# Reviewing a minibinder against an NAD(P)-dependent oxidoreductase

This site on an NAD(P)-dependent oxidoreductase from Pseudomonadota mixes leucines and phenylalanines with amides, charged groups and exposed backbone. A binder has to cover the greasy surface without stranding the polar groups beside it. All binding verdicts here rest on predicted structures, so both are computed, not measured.

Target: MQAYGRNVSHLGEQPGLGQTLKLVNNMIAGSALVTAAEAVLFGVKAGIPAHAILQVLSKSATARGFAVETLLADKVLSRRFDFGFRMDLMRKDMRLVLSEAEAVGAPMFASAVVKQFFDAAVADGGGNDDMTRVVQQIEKLAGATIGATGCQT

Starting 78-residue binder, the first lead: SLFLLSGFSFDDFMRLLFKQFKKEHPKKFKKFLKKKGFDEGDEKEEYAAFMNYFMELDDDDDEDMDKAIRAVLKLLNQ

The predicted pose of the binder on its target:
Amino acid sequence: MQAYGRNVSHLGEQPGLGQTLKLVNNMIAGSALVTAAEAVLFGVKAGIPAHAILQVLSKSATARGFAVETLLADKVLSRRFDFGFRMDLMRKDMRLVLSEAEAVGAPMFASAVVKQFFDAAVADGGGNDDMTRVVQQIEKLAGATIGATGCQT
Amino acid sequence: SLFLLSGFSFDDFMRLLFKQFKKEHPKKFKKFLKKKGFDEGDEKEEYAAFMNYFMELDDDDDEDMDKAIRAVLKLLNQ
């Protein structure tokens, strides 16, 4: 625990590294969930069953990851919405990231739009809901669901 | 040079972090699985549980998580 810094220590020894990475991760997870849900619902509206789209996305080098493979393919597709992370906590983390980015002059256009989905969910009384229920707002707007039976509305 | 490994995704990093944290703190991780009702022994379920834990990372666990992160970063810089 020397007080002097090394090149490696700028990343690995700074206080709050885990908390910073948590915010980065939560921003990416929330953004990927919203964007992937929109993409899946586009495919559903075009006539492709949700489970088939998610199977393809889960194997795509560009689309695969936690939001597709777990949040959508398991928690949303099953309609359980039981990942265990609250909507208002996601909203808080998105707000914190945007606030810190503003303080250092880092523009955040896409993340600001994503935050609005969580803002809307909380304003509608869903703050204590699982964060994956944000997908239900997108479903309502699209007139379709990410369901196991290929729901067509 | 931090992430000069071609083809290594953020999800790949998080999976390494999951395995590192479970290795360093198996009892803490097992307690979390039970608290949240995740199945022990199913790697897909355990990774989902780790992501849940990480997304709610408590200040009390900061040192443990920082250590695991530094260990993964050190591996990637070799």

Residues belong to the binder unless marked as the target's.

## 1. Positions 54 and 55

With F to H at position 54 and M to L at position 55, predicted affinity falls sharply. Both helix 3 residues keep their packing partners, and H54 adds a hydrogen bond to target N25. However, the backbone bond from position 55 to target N26 disappears, as do the bonds from L57 and D62 to target Q19.

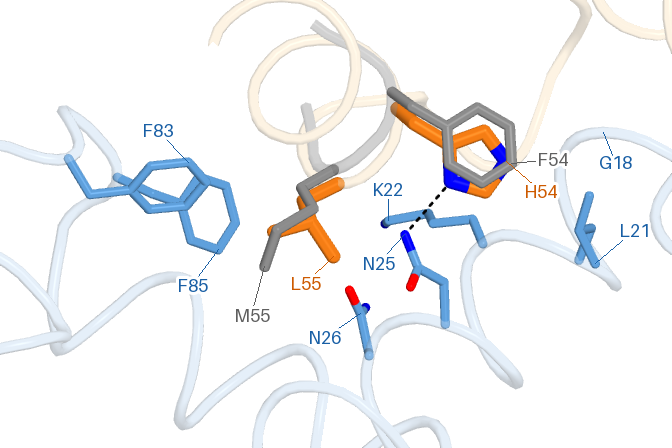
F54H and M55L near target L21, N25, N26 and F85, with old side chains gray, new ones orange and target residues blue. Here and below, any dashes link polar atoms that lie close in one sampled model; a bond that most other predictions lack is treated as absent in the text.

## 2. Positions 12 and 56

D to Q at position 12 with E to P at position 56 is computed to be very unfavorable. No reliable binding mode emerges. D12 only grazes target R64, whereas E56 rests on target F85; proline there may distort the end of helix 3.

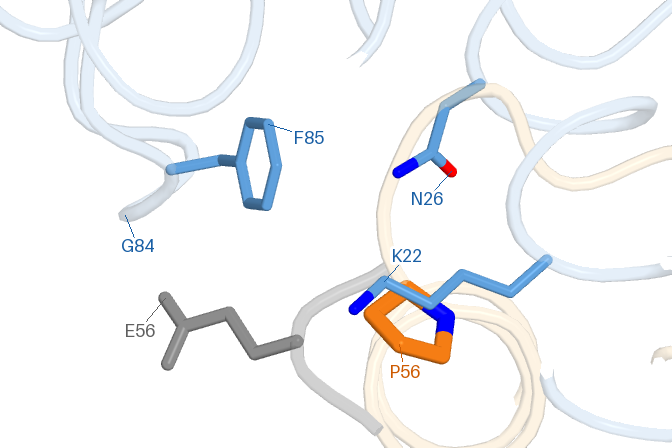
E56P, overlaid on the earlier pose, near target G84 and F85.

## 3. Positions 11 and 44

D to R at position 11 plus K to E at position 44 underperforms badly in silico. Replacing D11 in helix 1 removes a like-charge pairing with target E69, but also its packing against target G65. Neither new residue holds a contact.

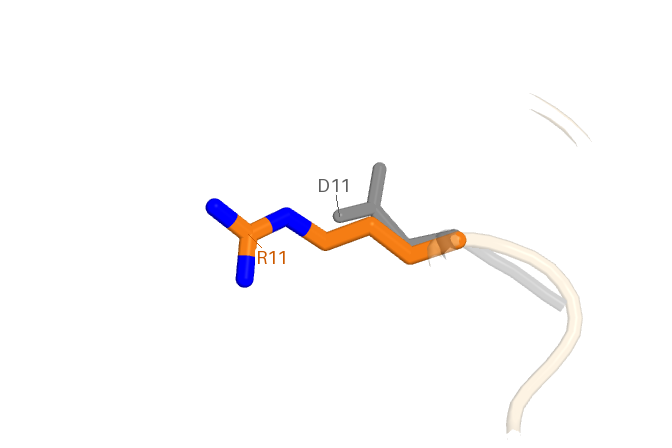
D11R, with the old binder overlaid on the new pose and no target residue close enough to draw.

## 4. Positions 54 and 56

The design with F to Y at position 54 and E to T at position 56 comes out behind in the prediction. T56 still touches target F85. Y54 bonds to the backbone of target K22 but leaves target L21, as does F10, suggesting that the bond poorly repays lost hydrophobic cover.

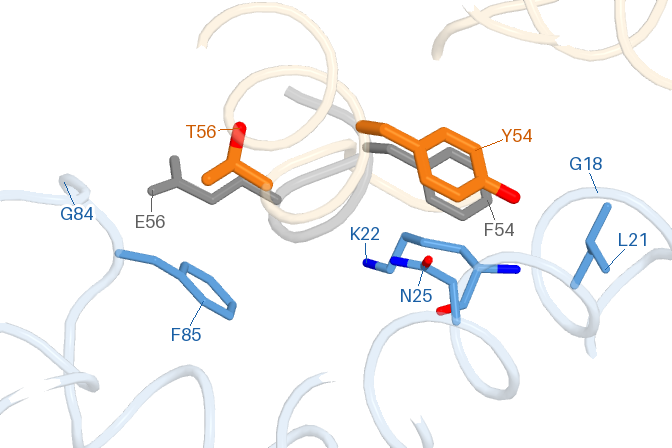
F54Y and E56T near target L21, K22 and F85.

## 5. Positions 45 and 48

E to Q at position 45 and A to F at position 48 are together predicted to be strongly deleterious. Q45 drops a like-charge pairing with target D74, and F48 reaches target T70, K75 and F83. The ring may crowd helix 3, since N52 loses its backbone partner, target G84.

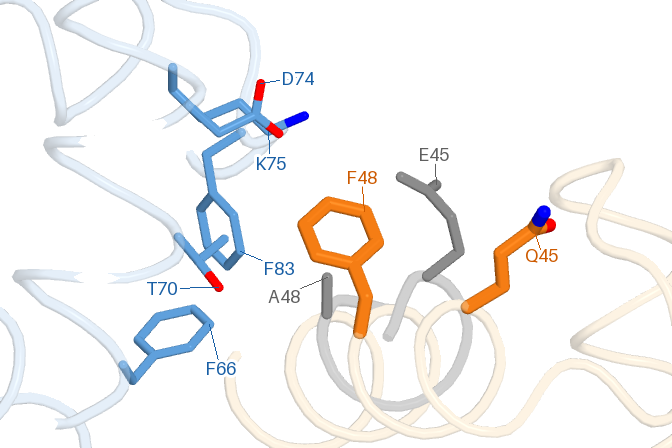
A48F and E45Q near target T70, D74 and F83.

## 6. Positions 47 and 51

Predicted affinity drops steeply with Y to W at position 47 and M to A at position 51. Both original helix 3 residues lie against target F66. W47 trades that for a hydrogen bond to target T70, while A51 keeps contact but offers less surface. The salt bridge from R15 to target E69 also breaks.

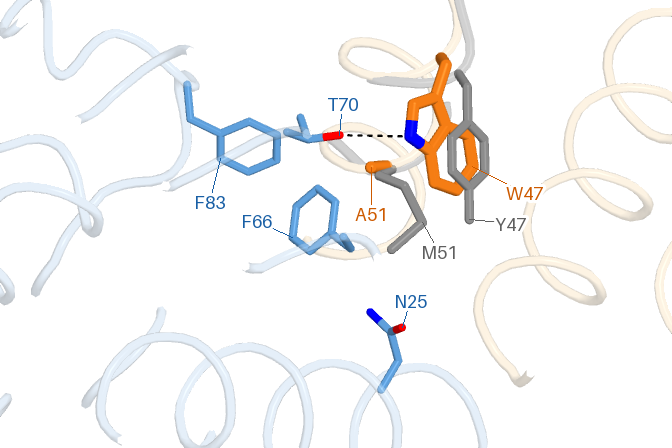
M51A and Y47W near target F66, T70 and F83.

## 7. Positions 36 and 65

K to V at position 36 with M to Q at position 65 lands far behind in the prediction. The model cannot place this binder confidently. K36 in helix 2 and M65 in helix 4 merely brush target G84 and G18 respectively, so contacts do not explain it.

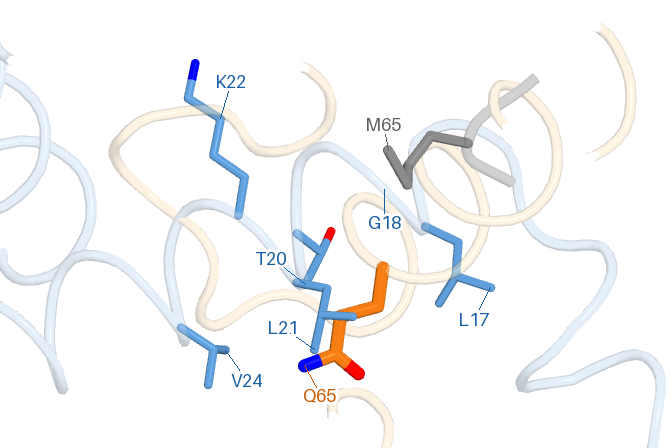
M65Q, overlaid on the earlier pose, near target L17, G18 and L21.

## 8. Positions 14 and 45

M to N at position 14 and E to R at position 45 jointly underperform in silico. N14 in helix 1 hydrogen-bonds to target N25, but F10 slips off target L21. R45 finds no lasting partner, despite now complementing the charge of target D74.

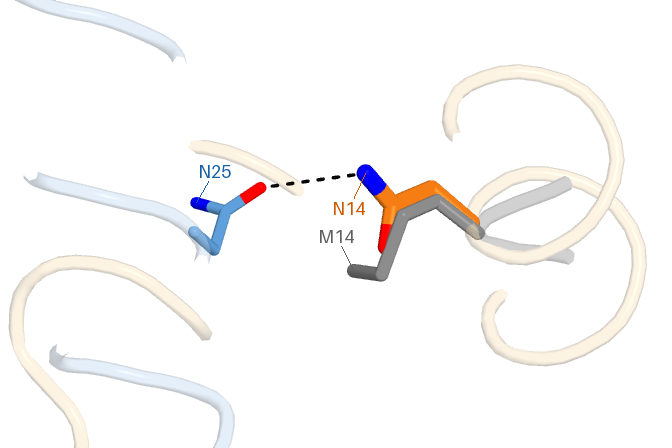
M14N beside target N25.

## 9. Positions 51 and 57

M to I at position 51 with L to Y at position 57 is computed to be unfavorable. I51 stays on target F66, and Y57, in the loop after helix 3, bonds to target G18, Q19 and K22. Losses in helix 1 may outweigh this, as it releases target I28, G65 and E69.

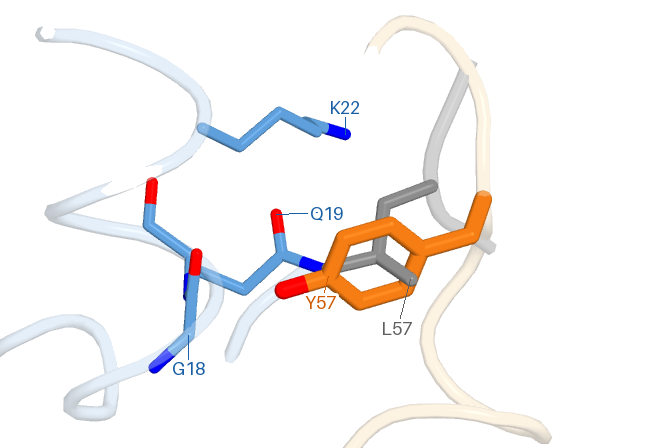
L57Y near target G18, Q19 and K22.

## 10. Positions 11 and 44

With D to F at position 11 and K to E at position 44, predicted affinity falls a long way. F11 covers target G65 and F66, which looks suitable. K44E, shared with design 3, may be responsible by putting an acid near target E69 and D74, but it is never tested alone.

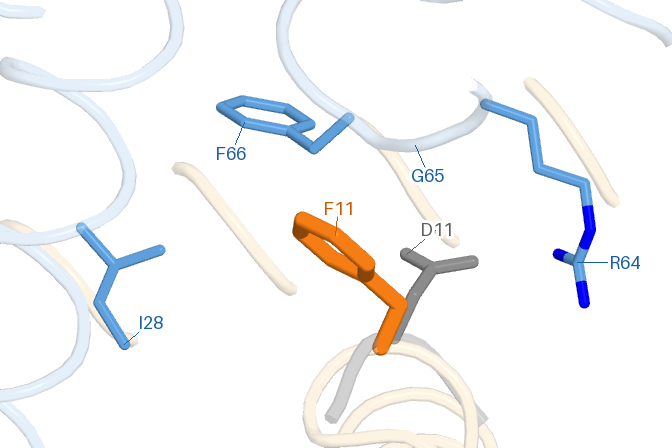
D11F near target G65 and F66.

## 11. Positions 10 and 51

F to A at position 10 plus M to R at position 51 is predicted to be severely deleterious. The complex has no dependable arrangement. Alanine removes the ring spanning target L21, N25 and I28, and arginine brings charge to a position facing target F66; either could be damaging.

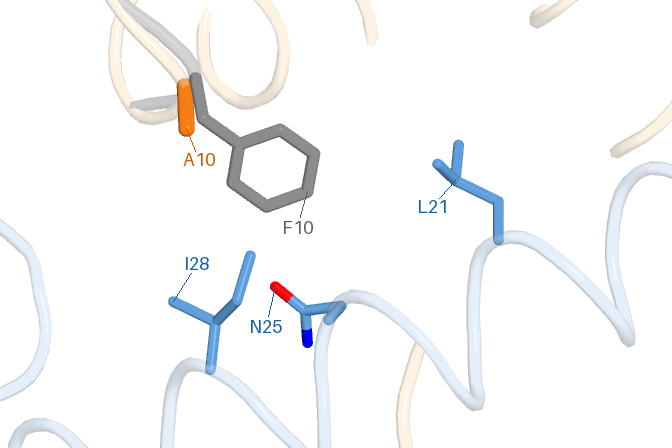
F10A, overlaid on the earlier pose, near target L21, N25 and I28.

## 12. Positions 48 and 52

A to D at position 48 with N to L at position 52 comes out ahead in the prediction. L52 gives up asparagine's bonds to the backbone of target F83 and G84 and packs along target F83, G84 and F85, plausibly suiting this aromatic loop. D48 hydrogen-bonds to target T70. It sits near target D74, but a new salt bridge from K44 to that acid may offset the repulsion. Both mutations carry forward as the current lead.

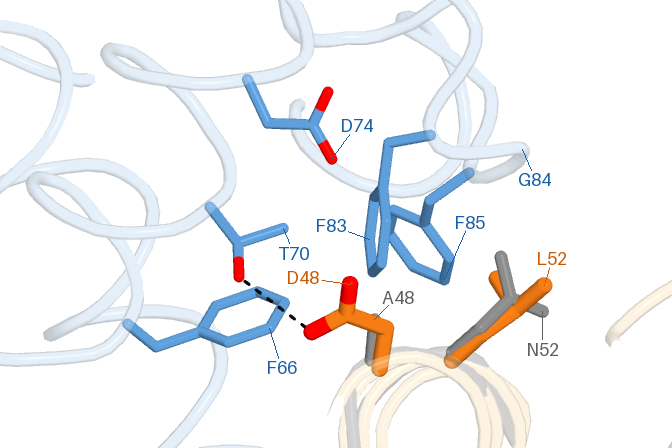
N52L and A48D near target T70, D74, F83 and F85.

## 13. Positions 14 and 62

M to Y at position 14 and D to R at position 62 leave the design far behind the current lead in silico. R62 in helix 4 loses aspartate's hydrogen bond to target Q19. Y14 bonds to target N25, but F10 leaves target L21 and N25, perhaps displaced.

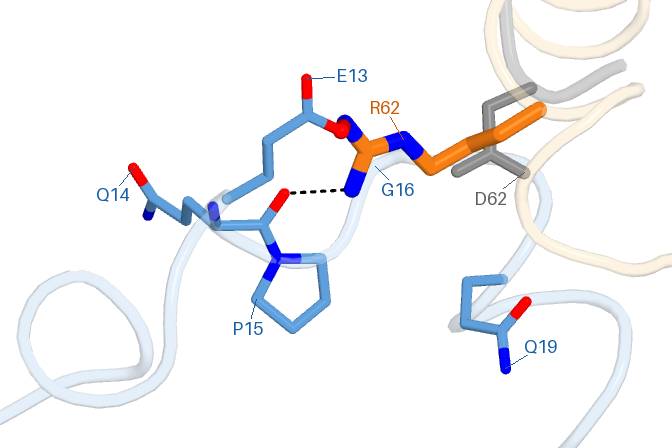
D62R near target G16 and Q19.

## 14. Positions 53 and 54

Y to F at position 53 with F to M at position 54 outperforms the current lead in silico. Position 53 has no stable target contact before or after. M54 keeps target L21 and K22 but releases target N25. Its flexible, nonpolar chain may let neighbors settle, as L57 gains target K22 and M65 gains target G18. The pair joins the current lead, with neither mutation's share isolated.

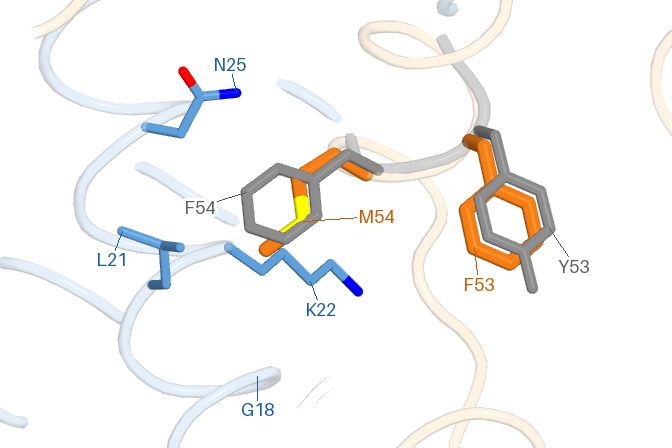
F54M and Y53F near target L21, K22 and N25.

## 15. Positions 57 and 69

L to E at position 57 and I to W at position 69 are together computed to be highly unfavorable. E57 keeps only a backbone bond to target K22, losing leucine's packing. W69 in helix 4 still touches target L17 and L21, but its bulk may be why F10 leaves the latter.

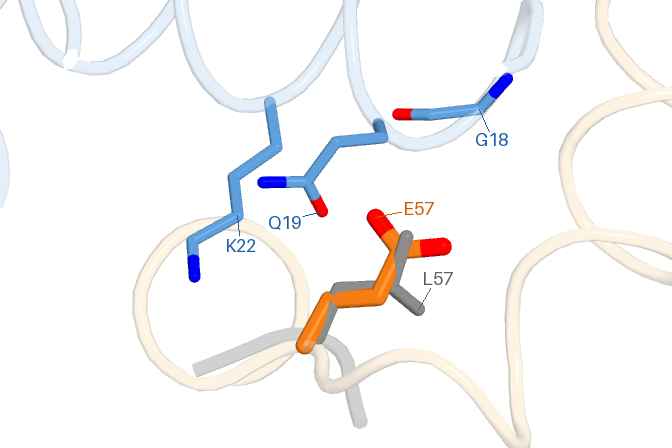
L57E near target G18, Q19 and K22.

## 16. Positions 55 and 56

Predicted affinity plunges with M to E at position 55 and E to D at position 56. Contacts change little beyond position 55 losing target M131. The likely cost is pressing a carboxylate against target F83 and F85, where it sheds water without a countercharge.

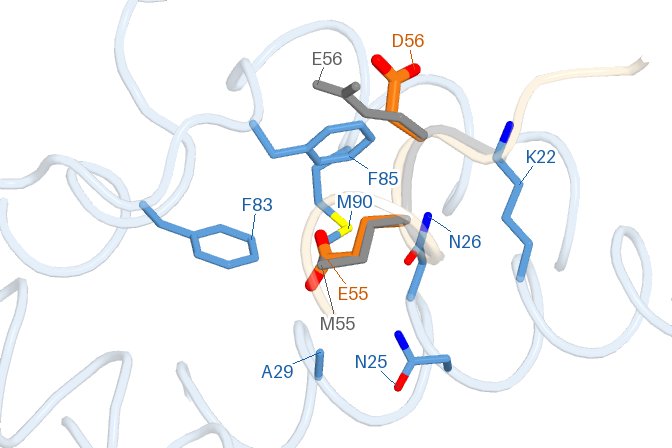
M55E and E56D near target N26, F83 and F85.

## 17. Positions 47 and 55

Y to V at position 47 with M to R at position 55 underperforms heavily in silico. No convincing complex is predicted. Y47 only skims target F66 in the current lead, so suspicion falls on charged R55 in methionine's largely hydrophobic niche.

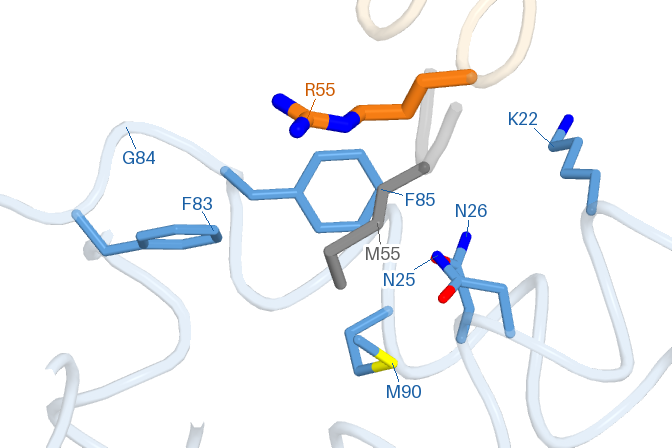
M55R, overlaid or not against the site, shown near target N26, F83 and F85.

## What the predictions favor

The best design is design 14, which carries A48D, N52L, Y53F and F54M. It has a confidently modelled interface and far outperforms the start in silico.

Its sequence: SLFLLSGFSFDDFMRLLFKQFKKEHPKKFKKFLKKKGFDEGDEKEEYDAFMLFMMELDDDDDEDMDKAIRAVLKLLNQ

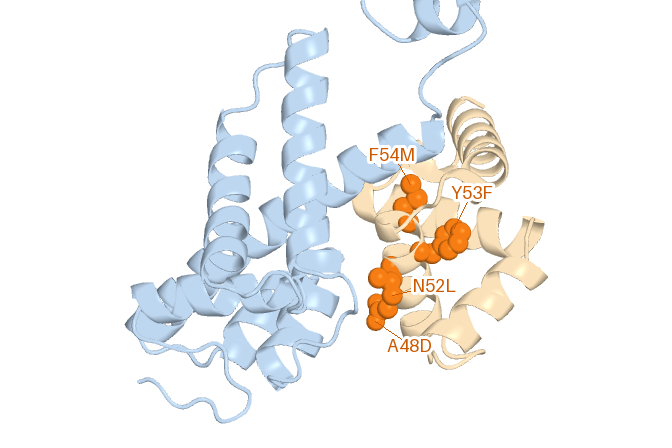
The final complex, with the target pale blue, the binder pale orange and side chains differing from the start as orange spheres.

Because mutations come in pairs, single-position preferences remain inferences. The predictions favor nonpolar cover on three patches. F10, F13, M54 and I69 surround target L21; M51 meets target F66; and L52 and M55 lie against target F83 and F85. Every design replacing methionine at position 51 or 55 falls behind.

Around these, they favor L57 along target G18, Q19 and K22, and short acids that accept hydrogen bonds: D48 from target T70, D62 from target Q19 and D66 from the backbone of target L17 and G18. Lysine at position 44 complements target D74.

They disfavor charge at positions 51, 55 and 57, an acid at 44, proline at 56 and large rings at 48 and 69. New hydrogen bonds from positions 14 or 54 bring no predicted gain in the designs tried, each of which gives up existing contacts nearby.